# Shaping a nanobody against a STAS domain protein

The target is a STAS domain-containing protein from Geodermatophilus. The site combines a helical face, neighbouring strands and a loop.

Target sequence: MSQGTADTTTSGDPWTGADTRPQAPSFTATLDQVHGVVRTRGHLDALAADLLSGSIVALQRQGHRELTVQLRPLATIDADARRLLTDLAGRLAVDGVRLTFE

Starting nanobody sequence: EVQLVESGGGLVKPGGSLRLSCAASGFTFFLYTMAWFRQAPGKEREFVSAINDEGRTEYADSVKGRFTISRDNAKNSLYLQMNSLRAEDTAVYYCAAVAGYYPPTSARAYSVWGQGTLVTVSS

Predicted complex (target, then binder):
């Protein structure tokens, strides 16, 4: 029986990549929806980069034309994650949205 | 603050060589495509060379075989080795940066710019 209620009660950040399962290194992000900034912490593997990409696109849909990702503390990043983020930056530029990694 | 600072410009004879440097600060350098542009008096700013975050390079036809772009991610630095210089290479050279995989050749695509360094090729 695969009964499952999604459980997000263990985090104060509603979109964090971490859940209650024992698994890969944690990744978190905090969104500043007023200024179009995402502040990140943790290891950026491909899954984390995909979740981060979703957050960036959500800010874009809110009308932000300048978006910033602050990589603090200094994140380690997998090659696949790096490719996903740089590709997203290029796609956003085509849509007139400038993405900066600080 | 996001910053690009060029250096290494100067006066050089035709056929000579010069190496330009660009020091970057205030952004995550290894996620950026870096480029050199140049602007001669009375002309539009033109693309010279770019290098993406993975080290792939692009060159304007006019400089292929004479100029070499490189980067050092540990030093947050971009370089341009210019050999076999000609009078037509005389220009202010600008360092530029944009986040992304694709190395655009249009100046409008670049979001960060340096102040420029003058290269004069003259007898």
């Amino acid at each position: 029986m695969s009964q499952g209620t999604a459980d997000t009660t263990t985090s104060g950040d509603p979109w964090t990549g971490a859940d209650t399962r024992p698994q890969a290194p944690s990744f978190t992000a905090t969104l500043d929806q007023v200024h179009g900034v995402v502040r990140t912490r943790g290891h950026l593997d491909a899954l984390a980069a995909d979740l981060l990409s979703g957050s960036i696109v959500a800010l874009q849909r809110q009308g932000h034309r300048e978006l910033t990702v602050q990589l603090r503390p200094l994140a380690t990043i997998d090659a696949d994650a790096r490719r996903l983020l740089t590709d997203l930056a290029g796609r956003l530029a085509v849509d007139g949205v400038r993405l900066t990694f600080e | 603050e996001v910053q690009l600072v060029e250096s290494g410009g100067g006066l050089v004879k035709p056929g000579g060589s010069l190496r330009l440097s660009c020091a970057a600060s205030g952004f995550t350098f290894f996620l950026y495509t870096m480029a050199w542009f140049r602007q001669a008096p009375g002309k539009e700013r033109e693309f010279v060379s770019a290098i993406n975050d993975e080290g792939r390079t692009e060159y304007a036809d006019s400089v292929k075989g004479r100029f070499t772009i490189s980067r050092d991610n540990a030093k947050n630095s971009l370089y341009l080795q210019m050999n076999s210089l000609r009078a037509e290479d005389t220009a202010v050279y600008y360092c530029a940066a944009v986040a992304g995989y694709y190395p655009p050749t249009s100046a409008r695509a670049y979001s960060v710019w340096g102040q420029g360094t003058l290269v004069t090729v003259s007898s």

Numbering is sequential along each chain, with no antibody scheme. The target's helix presents R82, R83, L85 and T86, its strands L71, R98, F101 and E102, and its loop I77. Every structure and binding outcome here is computed, and none is measured. Each design changes binder residues in the running best, initially the starting nanobody.

## F30→Y and Y32→L

Does this design gain or lose affinity with F30→Y and Y32→L? It is predicted to lose a great deal. In CDR1, F30 rests against target I77, while Y32 lies against target F101 and hydrogen-bonds to its backbone. Leucine cannot supply that side-chain bond, a plausible cost, but the variant has no reliable pose to check.

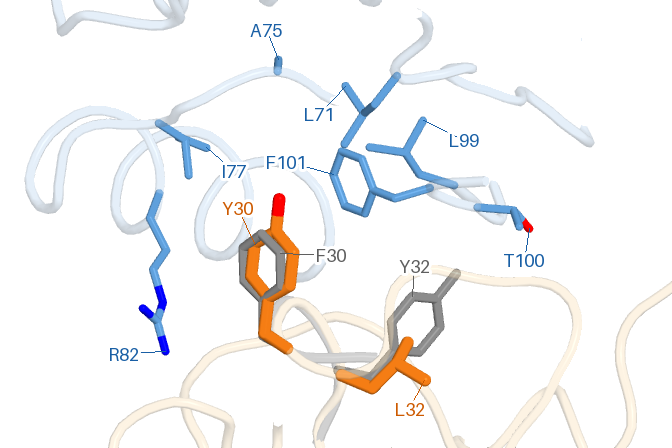
F30→Y and Y32→L are overlaid on the earlier pose, with old side chains gray, new ones orange, and target residues, including I77 and F101, blue. Throughout, dashed lines are the polar contacts of just the one model drawn; a bond that most other predictions lack is treated as absent in the text.

## D53→S and Y101→L

Is binding better, worse or the same with D53→S and Y101→L? Worse, the prediction says. Binder D53, in CDR2, forms a salt bridge with target R82, and binder Y101, in CDR3, covers target R83 and T86. Losing the charge or the ring could loosen the hold on the helix, though the new contacts are uncertain.

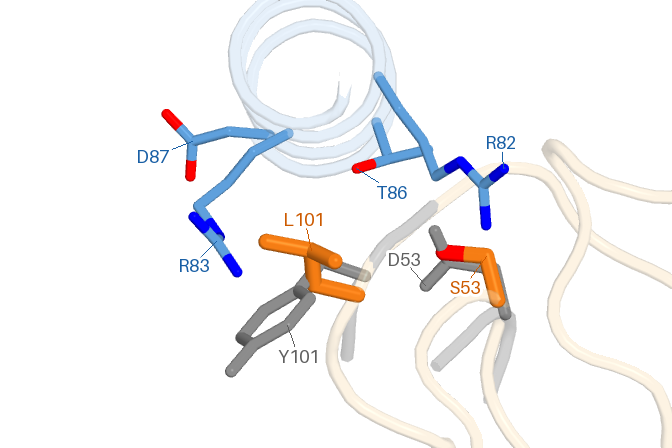
D53→S and Y101→L appear beside target R82, R83 and T86.

## F27→Y and Y32→V

Would you expect weaker binding from F27→Y and Y32→V? Yes, far weaker binding is predicted. Binder F27 only grazes target F101 and E102, so suspicion falls more naturally on position 32, where valine lacks tyrosine's reach and hydroxyl. With paired changes and no dependable structure, that remains an inference.

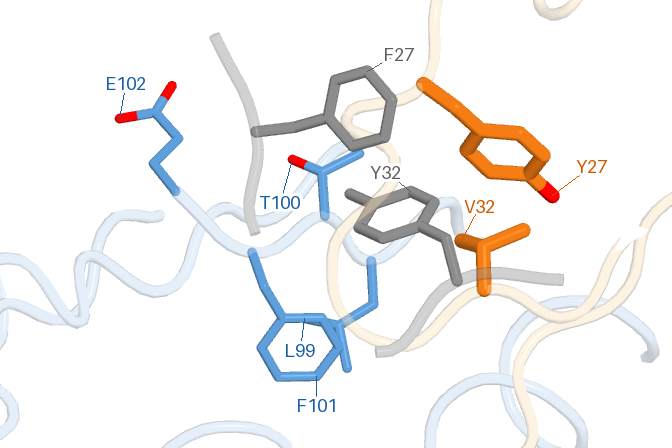
F27→Y and Y32→V are shown with target L99 through E102.

## T28→G and Y110→E

Are T28→G and Y110→E likely to harm binding? Yes, the predicted harm is large. Binder T28 nestles against target L71 and F101 and hydrogen-bonds to the backbone of target F101 and E102, whereas binder Y110 has no steady contact. Glycine removes the side chain and frees the backbone, which may unsettle this pairing; no clear pose emerges.

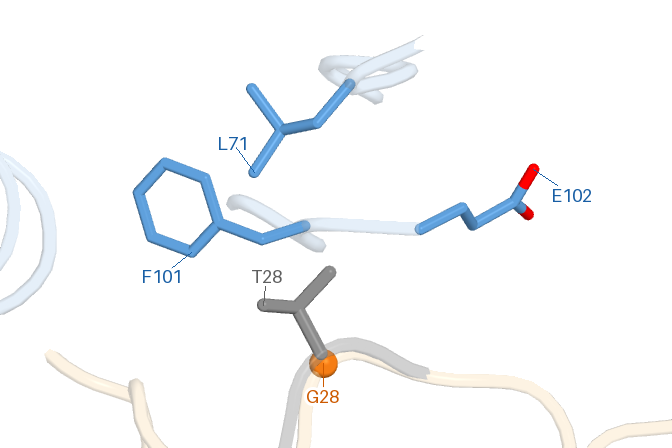
T28→G is overlaid on the earlier pose near target L71, F101 and E102.

## Y32→S and S111→W

Do Y32→S and S111→W raise or lower affinity? They lower predicted affinity sharply. Serine gives up the ring that meets target F101. In CDR3, small S111 sits against target R98, where tryptophan may be too bulky. Either could explain why the variant cannot be placed with confidence.

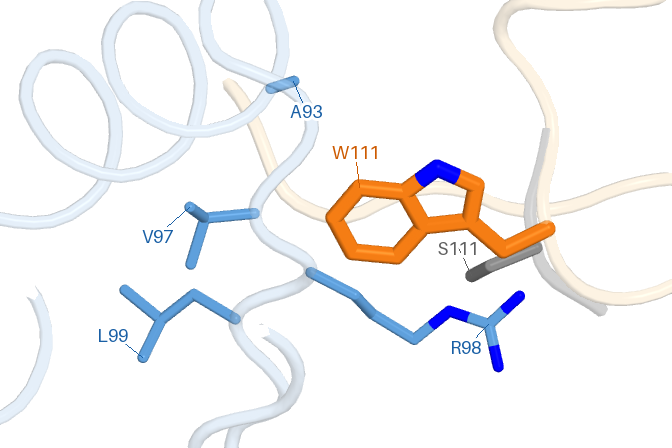
S111→W appears near target V97, R98 and L99.

## D53→N and Y101→F

Is a design with D53→N and Y101→F better, worse or the same? Its predicted binding is worse. Both changes roughly preserve shape, but asparagine lacks the charge that pairs with target R82, and phenylalanine drops the hydroxyl from the ring lying on target R83 and T86. Shape alone seems insufficient, although the new arrangement is unresolved.

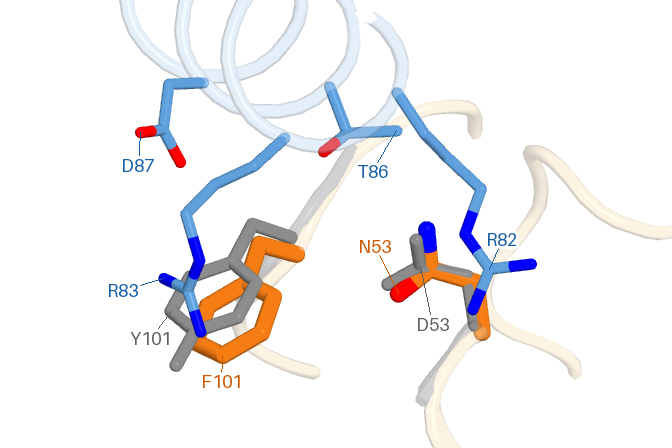
D53→N and Y101→F are drawn with target R82, R83 and T86.

## G26→Q and D53→L

Should we anticipate weaker binding with G26→Q and D53→L? Yes, the computed drop is large. Binder G26 just brushes target E102, while leucine at 53 replaces the partner of target R82 with a hydrocarbon. The pose is uncertain, so lost charge pairing and lost glycine flexibility both remain possible causes.

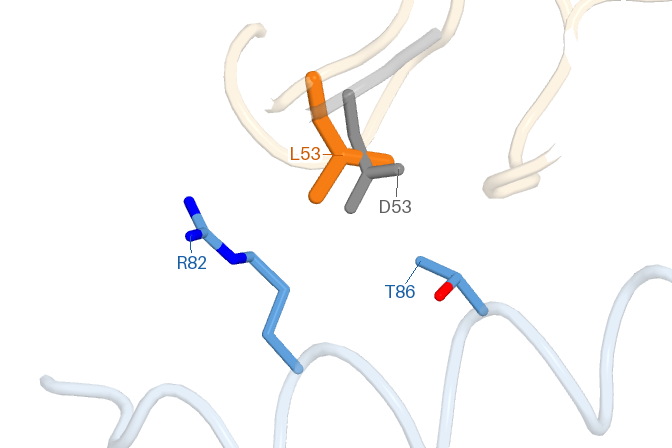
D53→L is shown beside target R82 and T86.

## L31→R and D53→S

Are L31→R and D53→S likely to hurt? Yes, predicted binding suffers badly. Binder L31 fits against target T86 and F101. Putting arginine there while removing D53 makes the binder more positive near target R82 and R83. Repulsion is a reasonable guess, with no trustworthy pose to confirm it.

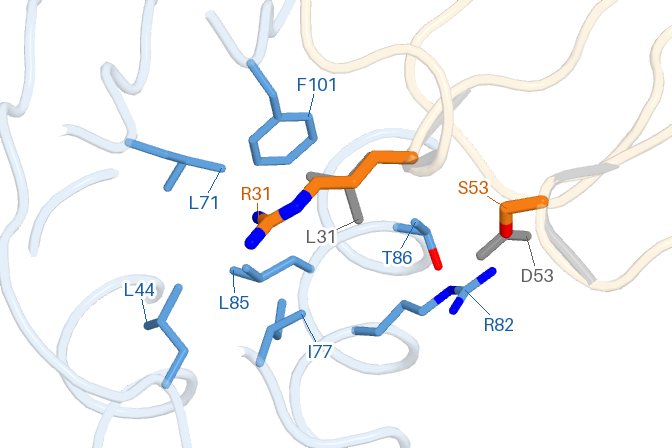
L31→R and D53→S are overlaid on the earlier pose near target R82, L85, T86 and F101.

## G26→R and A99→Y

Is affinity gained or lost with G26→R and A99→Y? Much is lost in the prediction. Arginine might in principle reach target E102, but no convincing pose supports that. Binder A99, in CDR3, touches target F101 with only a methyl for a side chain, so tyrosine may overfill the space.

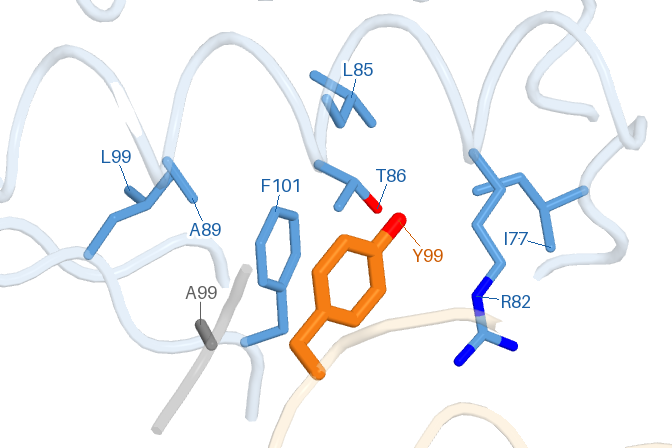
A99→Y appears among target L85, T86, A89 and F101.

## T33→V and Y102→A

Is binding better, worse or the same with T33→V and Y102→A? It is predicted to be better, and both changes enter the running best. Neither position, in CDR1 and CDR3 respectively, steadily touches the target before or after. Binder D53 even loses its backbone hydrogen bond to target R82, though the salt bridge remains. The contacts do not explain this gain.

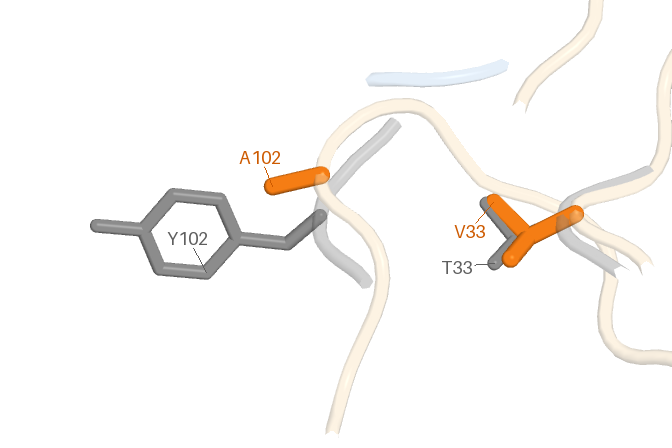
T33→V and Y102→A are shown with no target residue close enough to draw.

## G26→Q and T28→R

Would you expect G26→Q and T28→R to weaken binding? Yes, it is predicted to be weaker than in the running best. Binder Q26 only skims target E102. R28 keeps threonine's contacts, adding packing on target E102 and a hydrogen bond to the backbone of target L71. However, binder Y32 stops packing against target F101, which may outweigh those additions.

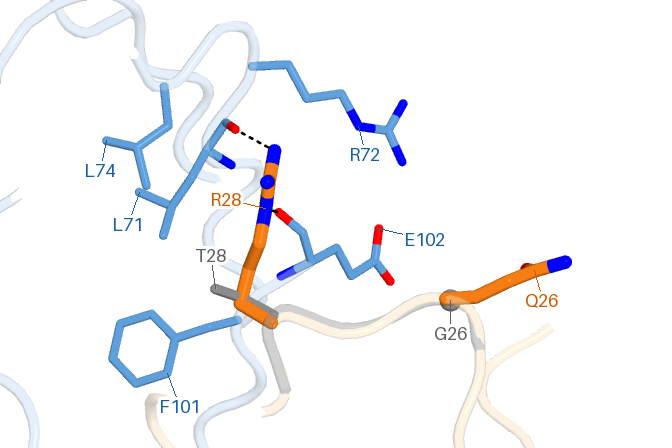
G26→Q and T28→R appear with target L71, R72, F101 and E102.

## L31→E and G100→Y

Are L31→E and G100→Y likely to be harmful? Yes, severely so for predicted binding. Binder L31 now lies against target R82, T86 and F101, and partly burying a carboxylate there could be costly. In CDR3, G100 lightly touches target T86 and A89, perhaps leaving no room for a ring. Where the new side chains settle is unclear.

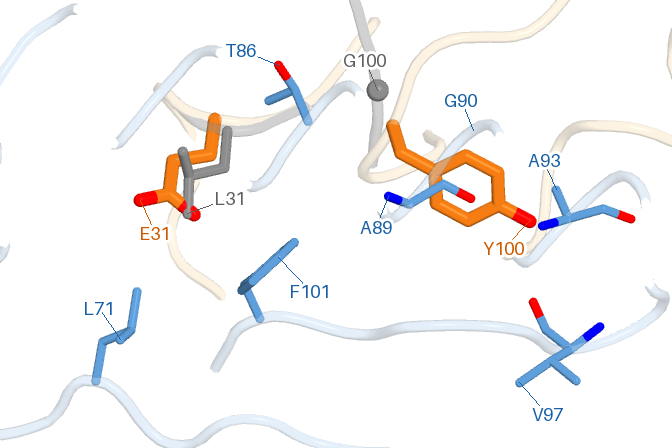
L31→E and G100→Y are overlaid on the earlier pose near target T86, A89 and F101.

## F27→E and E54→V

Does affinity rise or fall with F27→E and E54→V? It is predicted to fall steeply. Valine cannot keep the salt bridge from binder E54 to target R83. Glutamate at 27 replaces a ring that may support CDR1 and brings negative charge near target E102. Without a reliable pose, either explanation stays tentative.

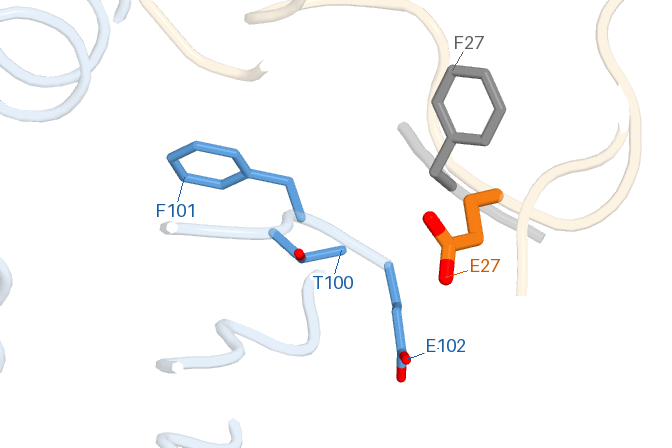
F27→E is drawn beside target T100, F101 and E102.

## Y32→W and D53→Y

Do Y32→W and D53→Y leave binding better, worse or the same? Far worse, as computed, and with no settled pose. Tryptophan is aromatic but may not reproduce tyrosine's fit and hydrogen bond at target F101. Tyrosine at 53, meanwhile, forfeits the salt bridge to target R82.

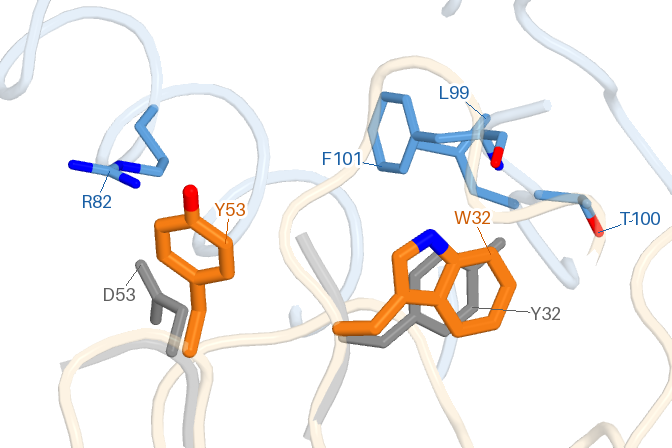
Y32→W and D53→Y are overlaid on the earlier pose near target R82 and F101.

## F30→V and R108→S

Should we anticipate weaker binding with F30→V and R108→S? No, far stronger binding is predicted, and both changes join the running best. Binder F30 spans target L74, I77 and R82, whereas V30 meets only R82, and neighbouring binder L31 gains packing on target L85. The smaller residue may let L31 settle deeper.

In CDR3, R108 has no steady contact and S108 just grazes target R98. Removing a positive charge near that arginine could also help, so neither change earns sole credit.

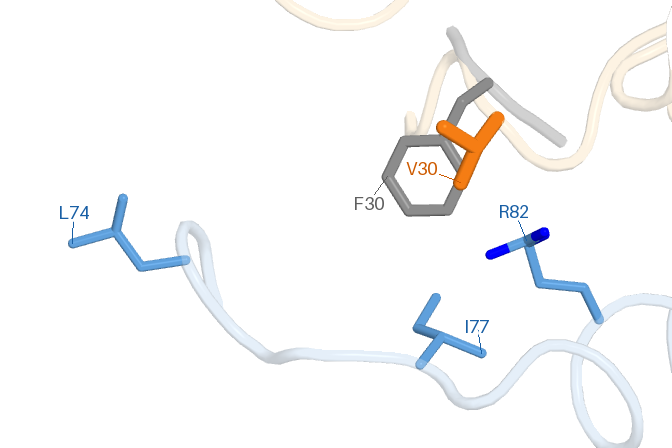
F30→V appears with target L74, I77 and R82.

## L31→V and G100→M

Are L31→V and G100→M likely to harm binding? Yes, a large loss is predicted. Binder L31 now reaches target I77, R82, L85, T86 and F101, and valine may be too short to fill that space. Methionine at binder position 100 could crowd target T86 and A89. The variant's placement is too uncertain to tell.

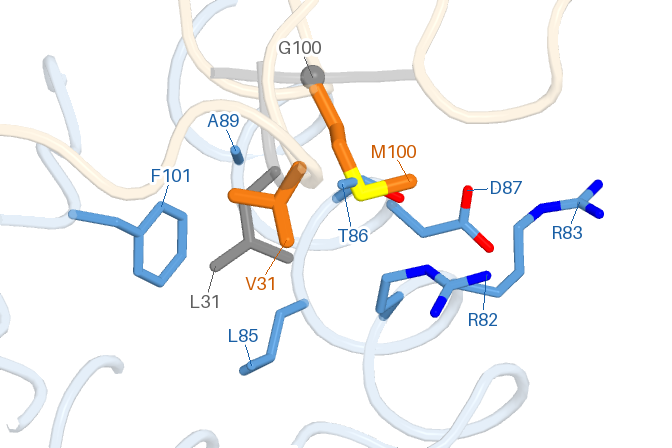
L31→V and G100→M are overlaid on the earlier pose near target L85, T86, A89 and F101.

## What this target wants

The best design overall carries F30→V, T33→V, Y102→A and R108→S. It is predicted to bind far better than the start, with moderate confidence in the modelled interface.

Final sequence: EVQLVESGGGLVKPGGSLRLSCAASGFTFVLYVMAWFRQAPGKEREFVSAINDEGRTEYADSVKGRFTISRDNAKNSLYLQMNSLRAEDTAVYYCAAVAGYAPPTSASAYSVWGQGTLVTVSS

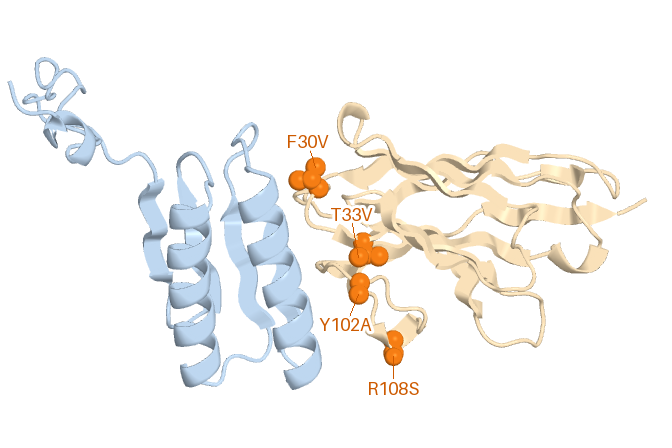
The final complex shows the target in pale blue, the binder in pale orange and the changed side chains as orange spheres.

Along the target's strands, the predictions favor binder T28 for backbone pairing, Y32 for packing and hydrogen bonding at target F101, and small A99 and S111 against target F101 and R98 respectively. Between strand and helix, they favor a leucine at binder position 31. At the helix, they favor acidic D53 and E54 opposite target R82 and R83, with binder Y101 across target R83 and T86.

The predictions also favor V30 with S108, and V33 with A102, each supported only as a pair. They disfavor designs that remove the acids, replace T28 or Y32, charge or shorten L31, or add bulk at binder positions 99, 100 and 111, although each warning rests on changes made together.